# Nanobody design against UPF0250 protein A3E87_08110

Target, the bacterial UPF0250 protein A3E87_08110: MPTEQPSALQFPCEFPIKVIGNNSETFEIEVLTIIKQYVRNLRENAIRTKPSKNSKYLAITITINAQSQQQLDTIYQALNQCPLVQIAL

Starting nanobody, numbered sequentially along its chain: QVQLQESGGGLVQAGGSLRLSCAASGRTISDLTIGWFRKAPGKEREFVAAIIVSDDDTYYADSVKGRFAFSRDNAKNTVYLQMNSLKPEDTAVYYCVAKIEPGRGLSPEELLIYWGQGTQVTVSS

Here is the predicted structure of the unmutated complex.
């Protein structure tokens, strides 16, 4: 069996997207703006944040009801192209 | 352009330790953010830890905080994840992942996420 990076997800599914970037209000706003372009029904409690050990960075976890692998791939591509994002996982 | 080789997985009894390695080539690790995911059968993938190597700033999932720790060897261009006090629920395939830091370049390969092949960690009770 070849090595696989993408998982074999069954859609729709609850999927936690984690985004790490600079700890700033601008970063939080940009991430939410990007997510909302591709996700219509974001729940009130879908978002959690946690600063890094040295507080230079912020991890944002957004749990979405993912509809397809294409939706996820598009979201990750947009997040990882954002200059405020260190990595989206 | 960036290639990642993971190693250090294996079978260990609960309470034991393993050290995972993520050896990078193509870019110095100082240009990278390096992270670990894990995937257990029947579960969604789970973020484990990340390091912004240039700033030596780390981030750990709550489930592993205090038990797992990053270290690195710049001469080997390798990041390590020391995993202590292992529990059966840590059993998973662990994947190393990397991205070139924003602002280091704008070439297409610098916009990609790079993945390793995965290394199995099995913790017996």
């Amino acid at each position: 069996m070849p090595t696989e990076q993408p998982s074999a997800l069954q859609f729709p599914c609850e999927f936690p997207i984690k985004v790490i970037g600079n700890n700033s209000e601008t970063f939080e706003i940009e991430v939410l703006t990007i997510i909302k372009q591709y996700v219509r029904n974001l729940r009130e409690n879908a978002i959690r944040t946690k600063p890094s050990k040295n507080s230079k960075y912020l991890a944002i976890t957004i749990t979405i009801n993912a509809q397809s692998q294409q939706q996820l791939d598009t979201i990750y591509q947009a997040l990882n192209q954002c200059p405020l994002v260190q990595i989206a996982l | 352009q960036v290639q990642l080789q993971e190693s250090g997985g294996g079978l260990v009894q609960a309470g034991g330790s393993l050290r995972l390695s993520c050896a990078a080539s193509g870019r110095t690790i100082s240009d990278l953010t390096i992270g670990w995911f894990r995937k257990a059968p029947g579960k969604e993938r789970e973020f484990v830890a990340a390091i912004i190597v240039s700033d030596d700033d780390t981030y750990y999932a709550d489930s592993v905080k205090g038990r797992f720790a990053f270290s690195r060897d710049n001469a080997k261009n390798t990041v390590y994840l020391q995993m202590n006090s292992l529990k059966p629920e840590d059993t998973a395939v662990y994947y190393c992942v990397a991205k070139i830091e924003p602002g280091r370049g704008l070439s297409p390969e610098e916009l990609l996420i790079y993945w390793g092949q995965g290394t199995q960690v099995t913790v017996s009770s």

All structures are computed, and whether a replacement strengthens, weakens or maintains binding is predicted rather than measured.

## A98->Y

A98->Y, in the binder's CDR3, is predicted to be tolerated, and the starting design remains the baseline. Both alanine and tyrosine only graze target I87, so the larger ring adds little.

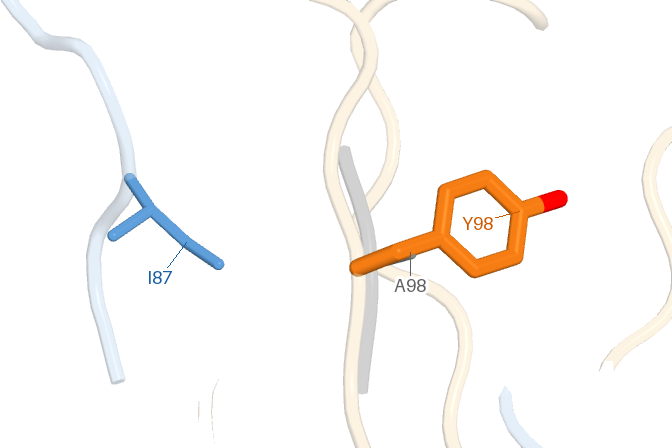
A98->Y beside target I87, with the old side chain gray, the new one orange and target residues blue. Only one of the repeated predictions is pictured each time, with dashes for its possible hydrogen bonds; the text goes by what most predictions agree on, which may be fewer bonds.

## T33->I

T33->I, in CDR1, is expected to hurt badly. Threonine hydrogen-bonds to target Q86 and rests against I87, whereas the candidate cannot be placed reliably. Isoleucine is bulkier and lacks the hydroxyl, and either difference could be responsible.

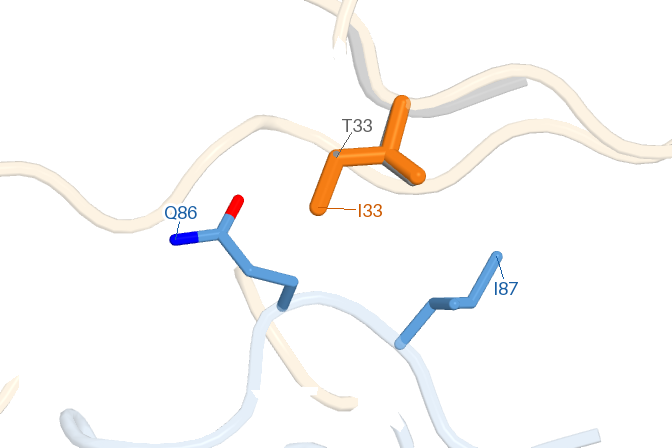
T33->I overlaid on the baseline pose, near target Q86 and I87.

## D55->L, D57->E, T58->D

With D55->L, D57->E and T58->D in CDR2, the candidate comes out far behind in the prediction, with no dependable pose. In the baseline, binder D55 forms a salt bridge with target K56 and a hydrogen bond to Y57. Binder D57 hydrogen-bonds to target S52 and the N54 backbone, while binder T58 pairs backbones with target K53. Removing one charge and shifting others probably disrupts this polar network.

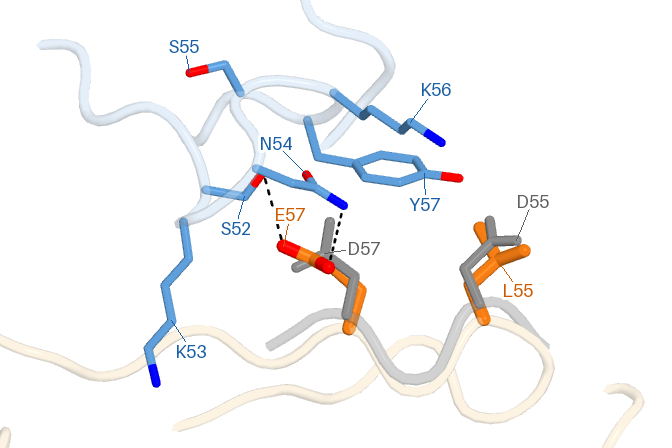
D57->E and D55->L beside target residues S52 through Y57.

## Y59->K, V97->I

Pairing Y59->K in CDR2 with V97->I in CDR3 is predicted to be very damaging. Tyrosine lies against target I20, P51, S52 and A59, and valine against target L89. The new pose is uncertain. A charged lysine may suit that largely nonpolar patch poorly, though isoleucine could also contribute.

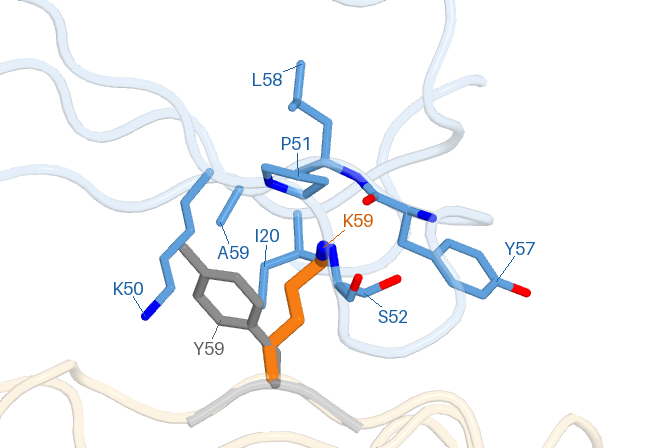
Y59->K overlaid on the baseline pose, near target I20, P51, S52 and A59.

## D57->N, K99->L

D57->N with K99->L is expected to hurt severely. Aspartate bonds to the target's S52–N54 loop, and the CDR3 lysine leans on target N80 and I87. Both replacements remove a charge, but without a trustworthy pose their effects remain unexplained.

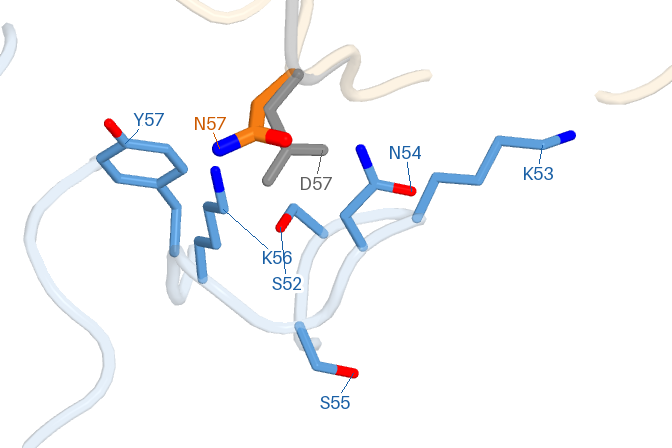
D57->N overlaid on the baseline pose, beside target S52 through Y57.

## E101->S

E101->S, in CDR3, leaves the prediction essentially level. Glutamate only brushes target Q86, while serine hydrogen-bonds to it. The new bond may merely replace one with water, and the baseline is unchanged.

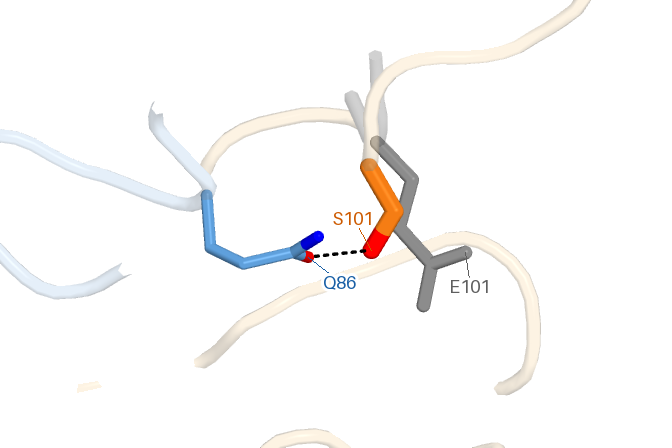
E101->S next to target Q86.

## I52->Q, D55->P, P102->K

Together, I52->Q, D55->P and P102->K come out behind in the prediction. They replace the isoleucine against target Y57, the aspartate paired with target K56, and the proline on target P83 and Q86. Losing nonpolar contact or the salt bridge could explain this, but the candidate's placement is unreliable.

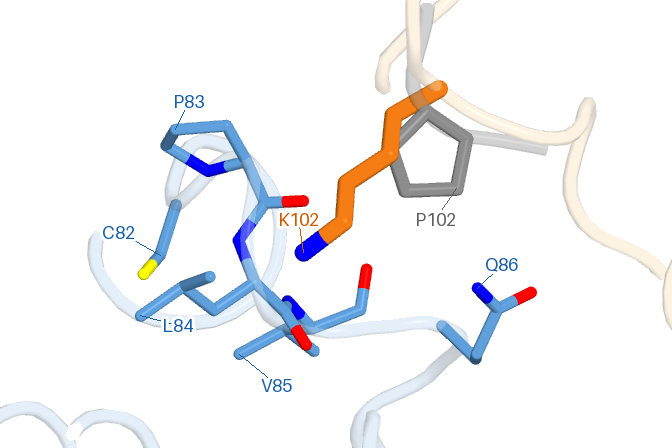
P102->K overlaid on the baseline pose, beside target C82 through Q86.

## D55->E, Y59->N, I113->V

The combination of D55->E, Y59->N and I113->V is predicted to be tolerated, and the baseline stays. Glutamate preserves the salt bridge to target K56, and valine still meets target N80. Asparagine only skims the patch that tyrosine covered, so a ring at binder position 59 appears dispensable here.

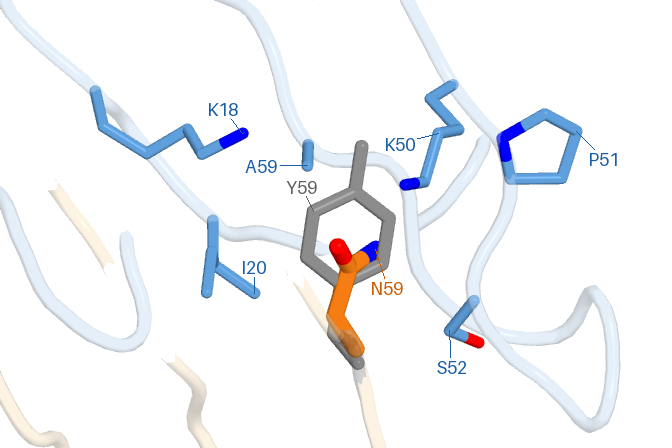
Y59->N near target K18, I20, K50, P51, S52 and A59.

## Y59->F

Y59->F is expected to help greatly and becomes the baseline. Phenylalanine retains tyrosine's contacts with target I20, P51, S52 and A59, and adds Y57 and L58. Nearby, binder D57 gains a hydrogen bond to the target's K56 backbone. Without the hydroxyl, the ring probably settles more closely into this mostly nonpolar surface.

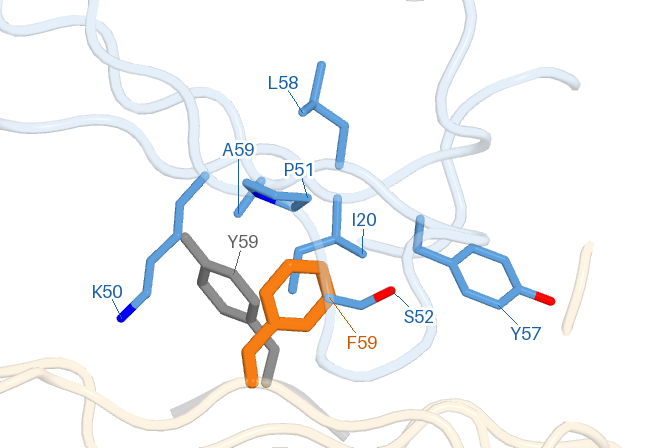
Y59->F among target I20, P51, S52, Y57, L58 and A59.

## I52->E, F59->L

I52->E plus F59->L falls far behind in the prediction and yields no reliable pose. Glutamate puts a charge where isoleucine met target Y57, close to the binder's acidic D55 and D57. Leucine gives up the ring's broad face. Either change may be costly.

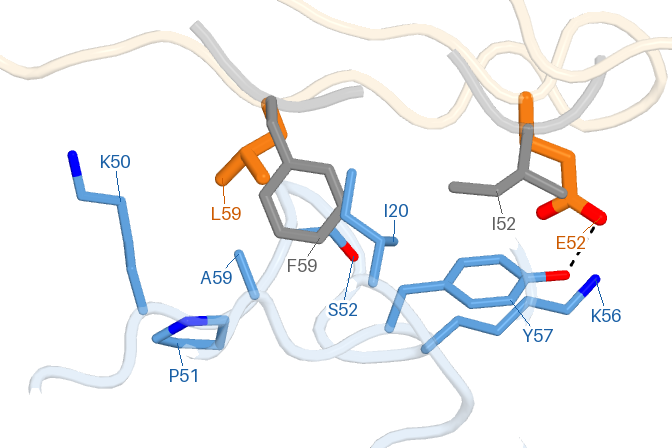
F59->L and I52->E near target I20, P51, S52, K56, Y57 and A59.

## A98->I, I113->Q

A98->I with I113->Q is predicted to be advantageous, and both enter the baseline. Binder position 98 still only grazes target I87. Glutamine keeps the contact with target N80 and also reaches A88, hydrogen-bonding to its backbone. Engaging this strand plausibly explains the gain, although neither replacement is tested alone.

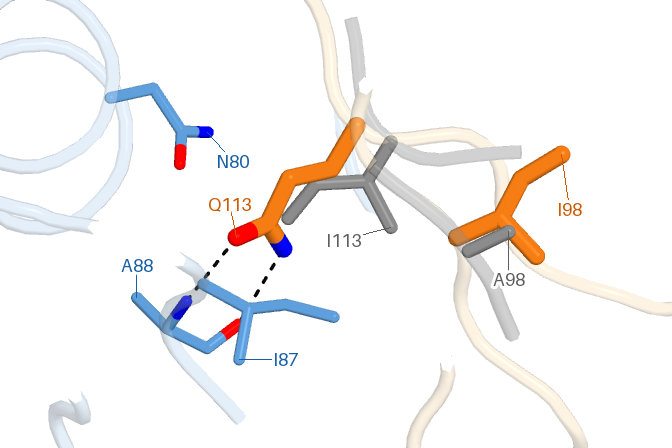
I113->Q and A98->I near target N80, I87 and A88.

## I52->V, P102->L, L112->I

The candidate carrying I52->V, P102->L and L112->I comes out ahead in the prediction and becomes the baseline. Valine preserves the contact with target Y57. Leucine covers target P83 and Q86, as proline did, and extends to V85. Binder position 112, previously without a steady partner, now brushes target N80, to which binder K99 gains a hydrogen bond. Wider nonpolar coverage may contribute, but the credit belongs to the set.

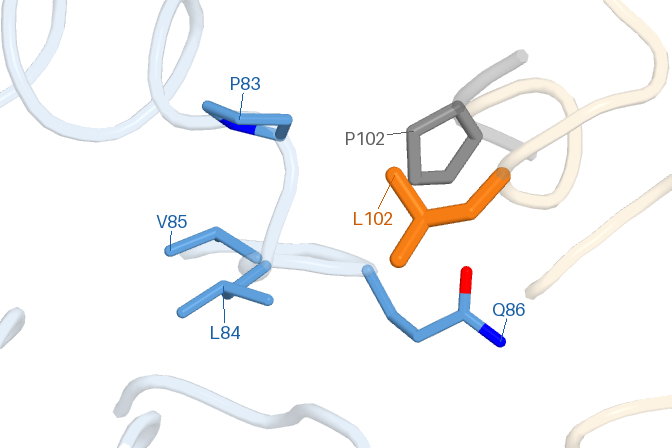
P102->L beside target P83, L84, V85 and Q86.

## D55->V, T58->R, L102->S

D55->V, T58->R and L102->S are together expected to hurt considerably. Valine still touches target Y57 but loses both the hydrogen bond to it and the salt bridge to target K56. Binder position 58 loses its backbone pairing with target K53, and serine lets go of target P83, V85 and Q86. The losses span CDR2 and CDR3 and probably add up.

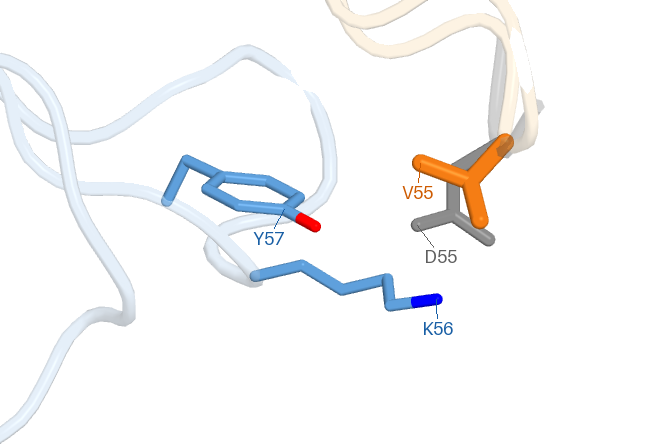
D55->V beside target K56 and Y57.

## D57->E, F59->L, I112->Q

The prediction puts D57->E, F59->L and I112->Q behind the baseline. The longer glutamate still bonds to target S52 and N54 but misses the K53 and K56 backbones. Leucine meets only target K50 and A59, leaving most of phenylalanine's patch, while glutamine remains peripheral. A looser CDR2 fit is the likely cause.

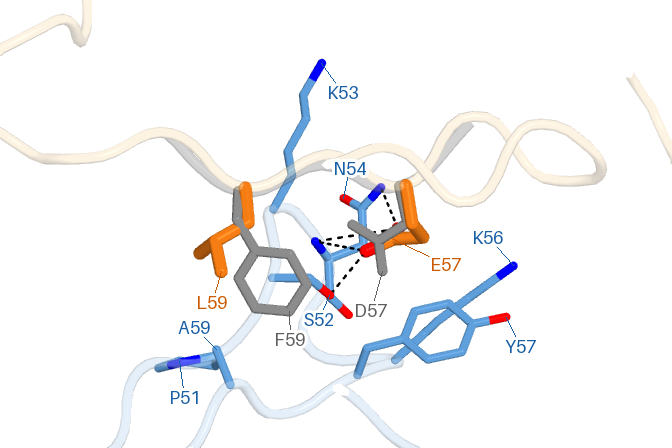
D57->E and F59->L near target P51 through N54, K56, Y57 and A59.

## F59->M, I112->P

F59->M with I112->P is predicted to make little difference and is not carried forward. Methionine retains only target I20 and S52, and proline, like isoleucine, just brushes target N80. Binder W115 picks up target M1. The contacts do not clearly explain why the smaller footprint is tolerated.

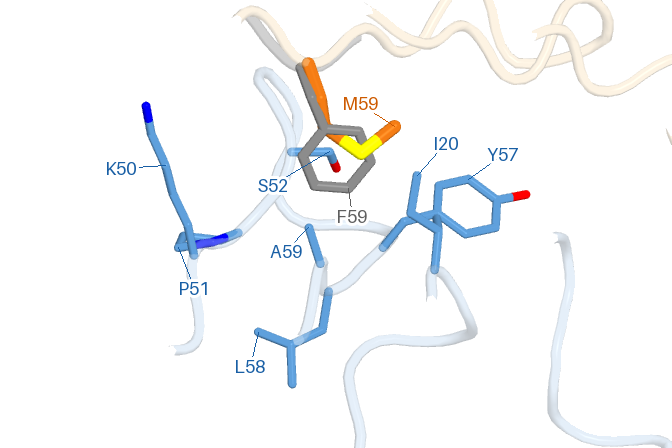
F59->M among target I20, P51, S52, Y57, L58 and A59.

## E101->A, L102->F

Combining E101->A and L102->F is predicted to be damaging. Glutamate had only grazed the target, whereas alanine pairs backbones with target A88 and touches L89. Phenylalanine lies on target F15, L72 and Y76, far from leucine's site at P83, V85 and Q86. The new partners suggest a different binding arrangement, apparently a less favorable one.

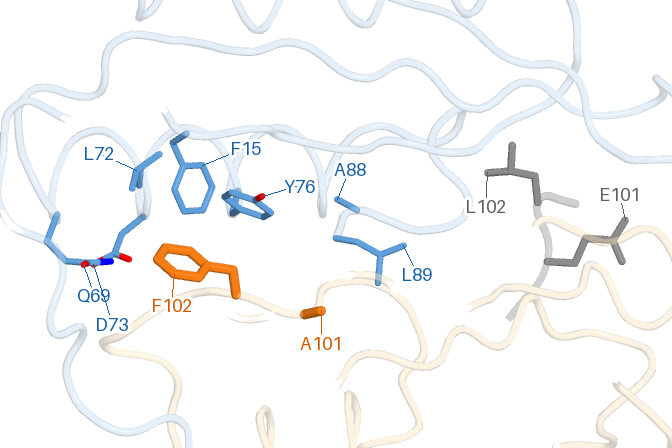
L102->F and E101->A near target F15, L72, Y76, A88 and L89, with the old binder overlaid on the new pose.

## F59->Y, Q113->P

F59->Y with Q113->P comes out far behind in the prediction. Tyrosine loses target P51, though it hydrogen-bonds to the target's Y57 backbone. Proline touches target N80 but cannot supply glutamine's bond to A88, and binder K99 loses its bonds to target N80. The reversal agrees with the earlier preference for phenylalanine, and proline may add to the cost.

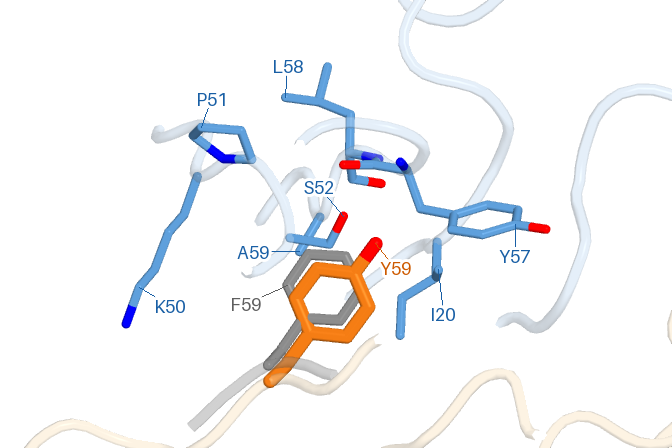
F59->Y among target I20, P51, S52, Y57, L58 and A59.

## Final design and target preferences

The best design carries I52->V, Y59->F, A98->I, P102->L, L112->I and I113->Q. It comes out far ahead of the start in the prediction, with a confidently modelled interface.

Final sequence: QVQLQESGGGLVQAGGSLRLSCAASGRTISDLTIGWFRKAPGKEREFVAAIVVSDDDTFYADSVKGRFAFSRDNAKNTVYLQMNSLKPEDTAVYYCVIKIELGRGLSPEELIQYWGQGTQVTVSS

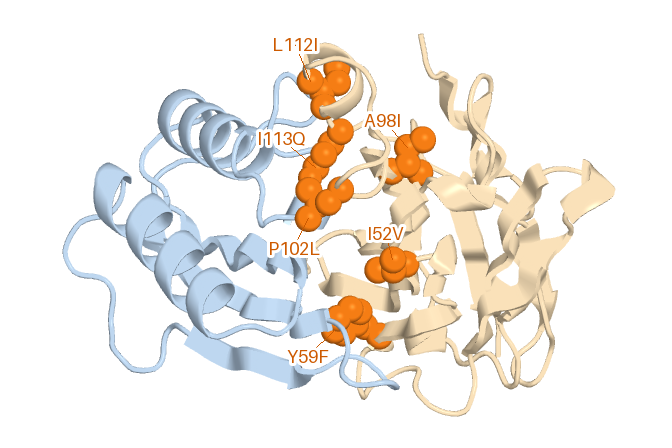
The final complex, with the target pale blue, the binder pale orange and side chains that differ from the start as orange spheres.

In CDR2, the predictions favor phenylalanine at binder position 59, on the patch around target I20, P51 and A59. This is the only gain traced to a single replacement, although methionine is tolerated in one combination. They also favor an acid at binder position 55 for target K56, aspartate at 57 for the target's S52–K56 loop, and a nonpolar side chain at 52 against target Y57.

At the target's C-terminal end, the predictions favor threonine at binder position 33, leucine at 102 over target P83–Q86, lysine at 99 by target N80, and glutamine at 113 for the target's A88 backbone. Framework residues R45, F47 and W115, never varied, add contacts with target F15, K18, Y76 and L89.

The clearest replacement to avoid is T33->I. On the weaker evidence of combined replacements, the predictions also disfavor losing the acid at binder position 55, altering D57 or T58, and placing a polar residue at 52, lysine or leucine at 59, lysine, serine or phenylalanine at 102, or proline at 113.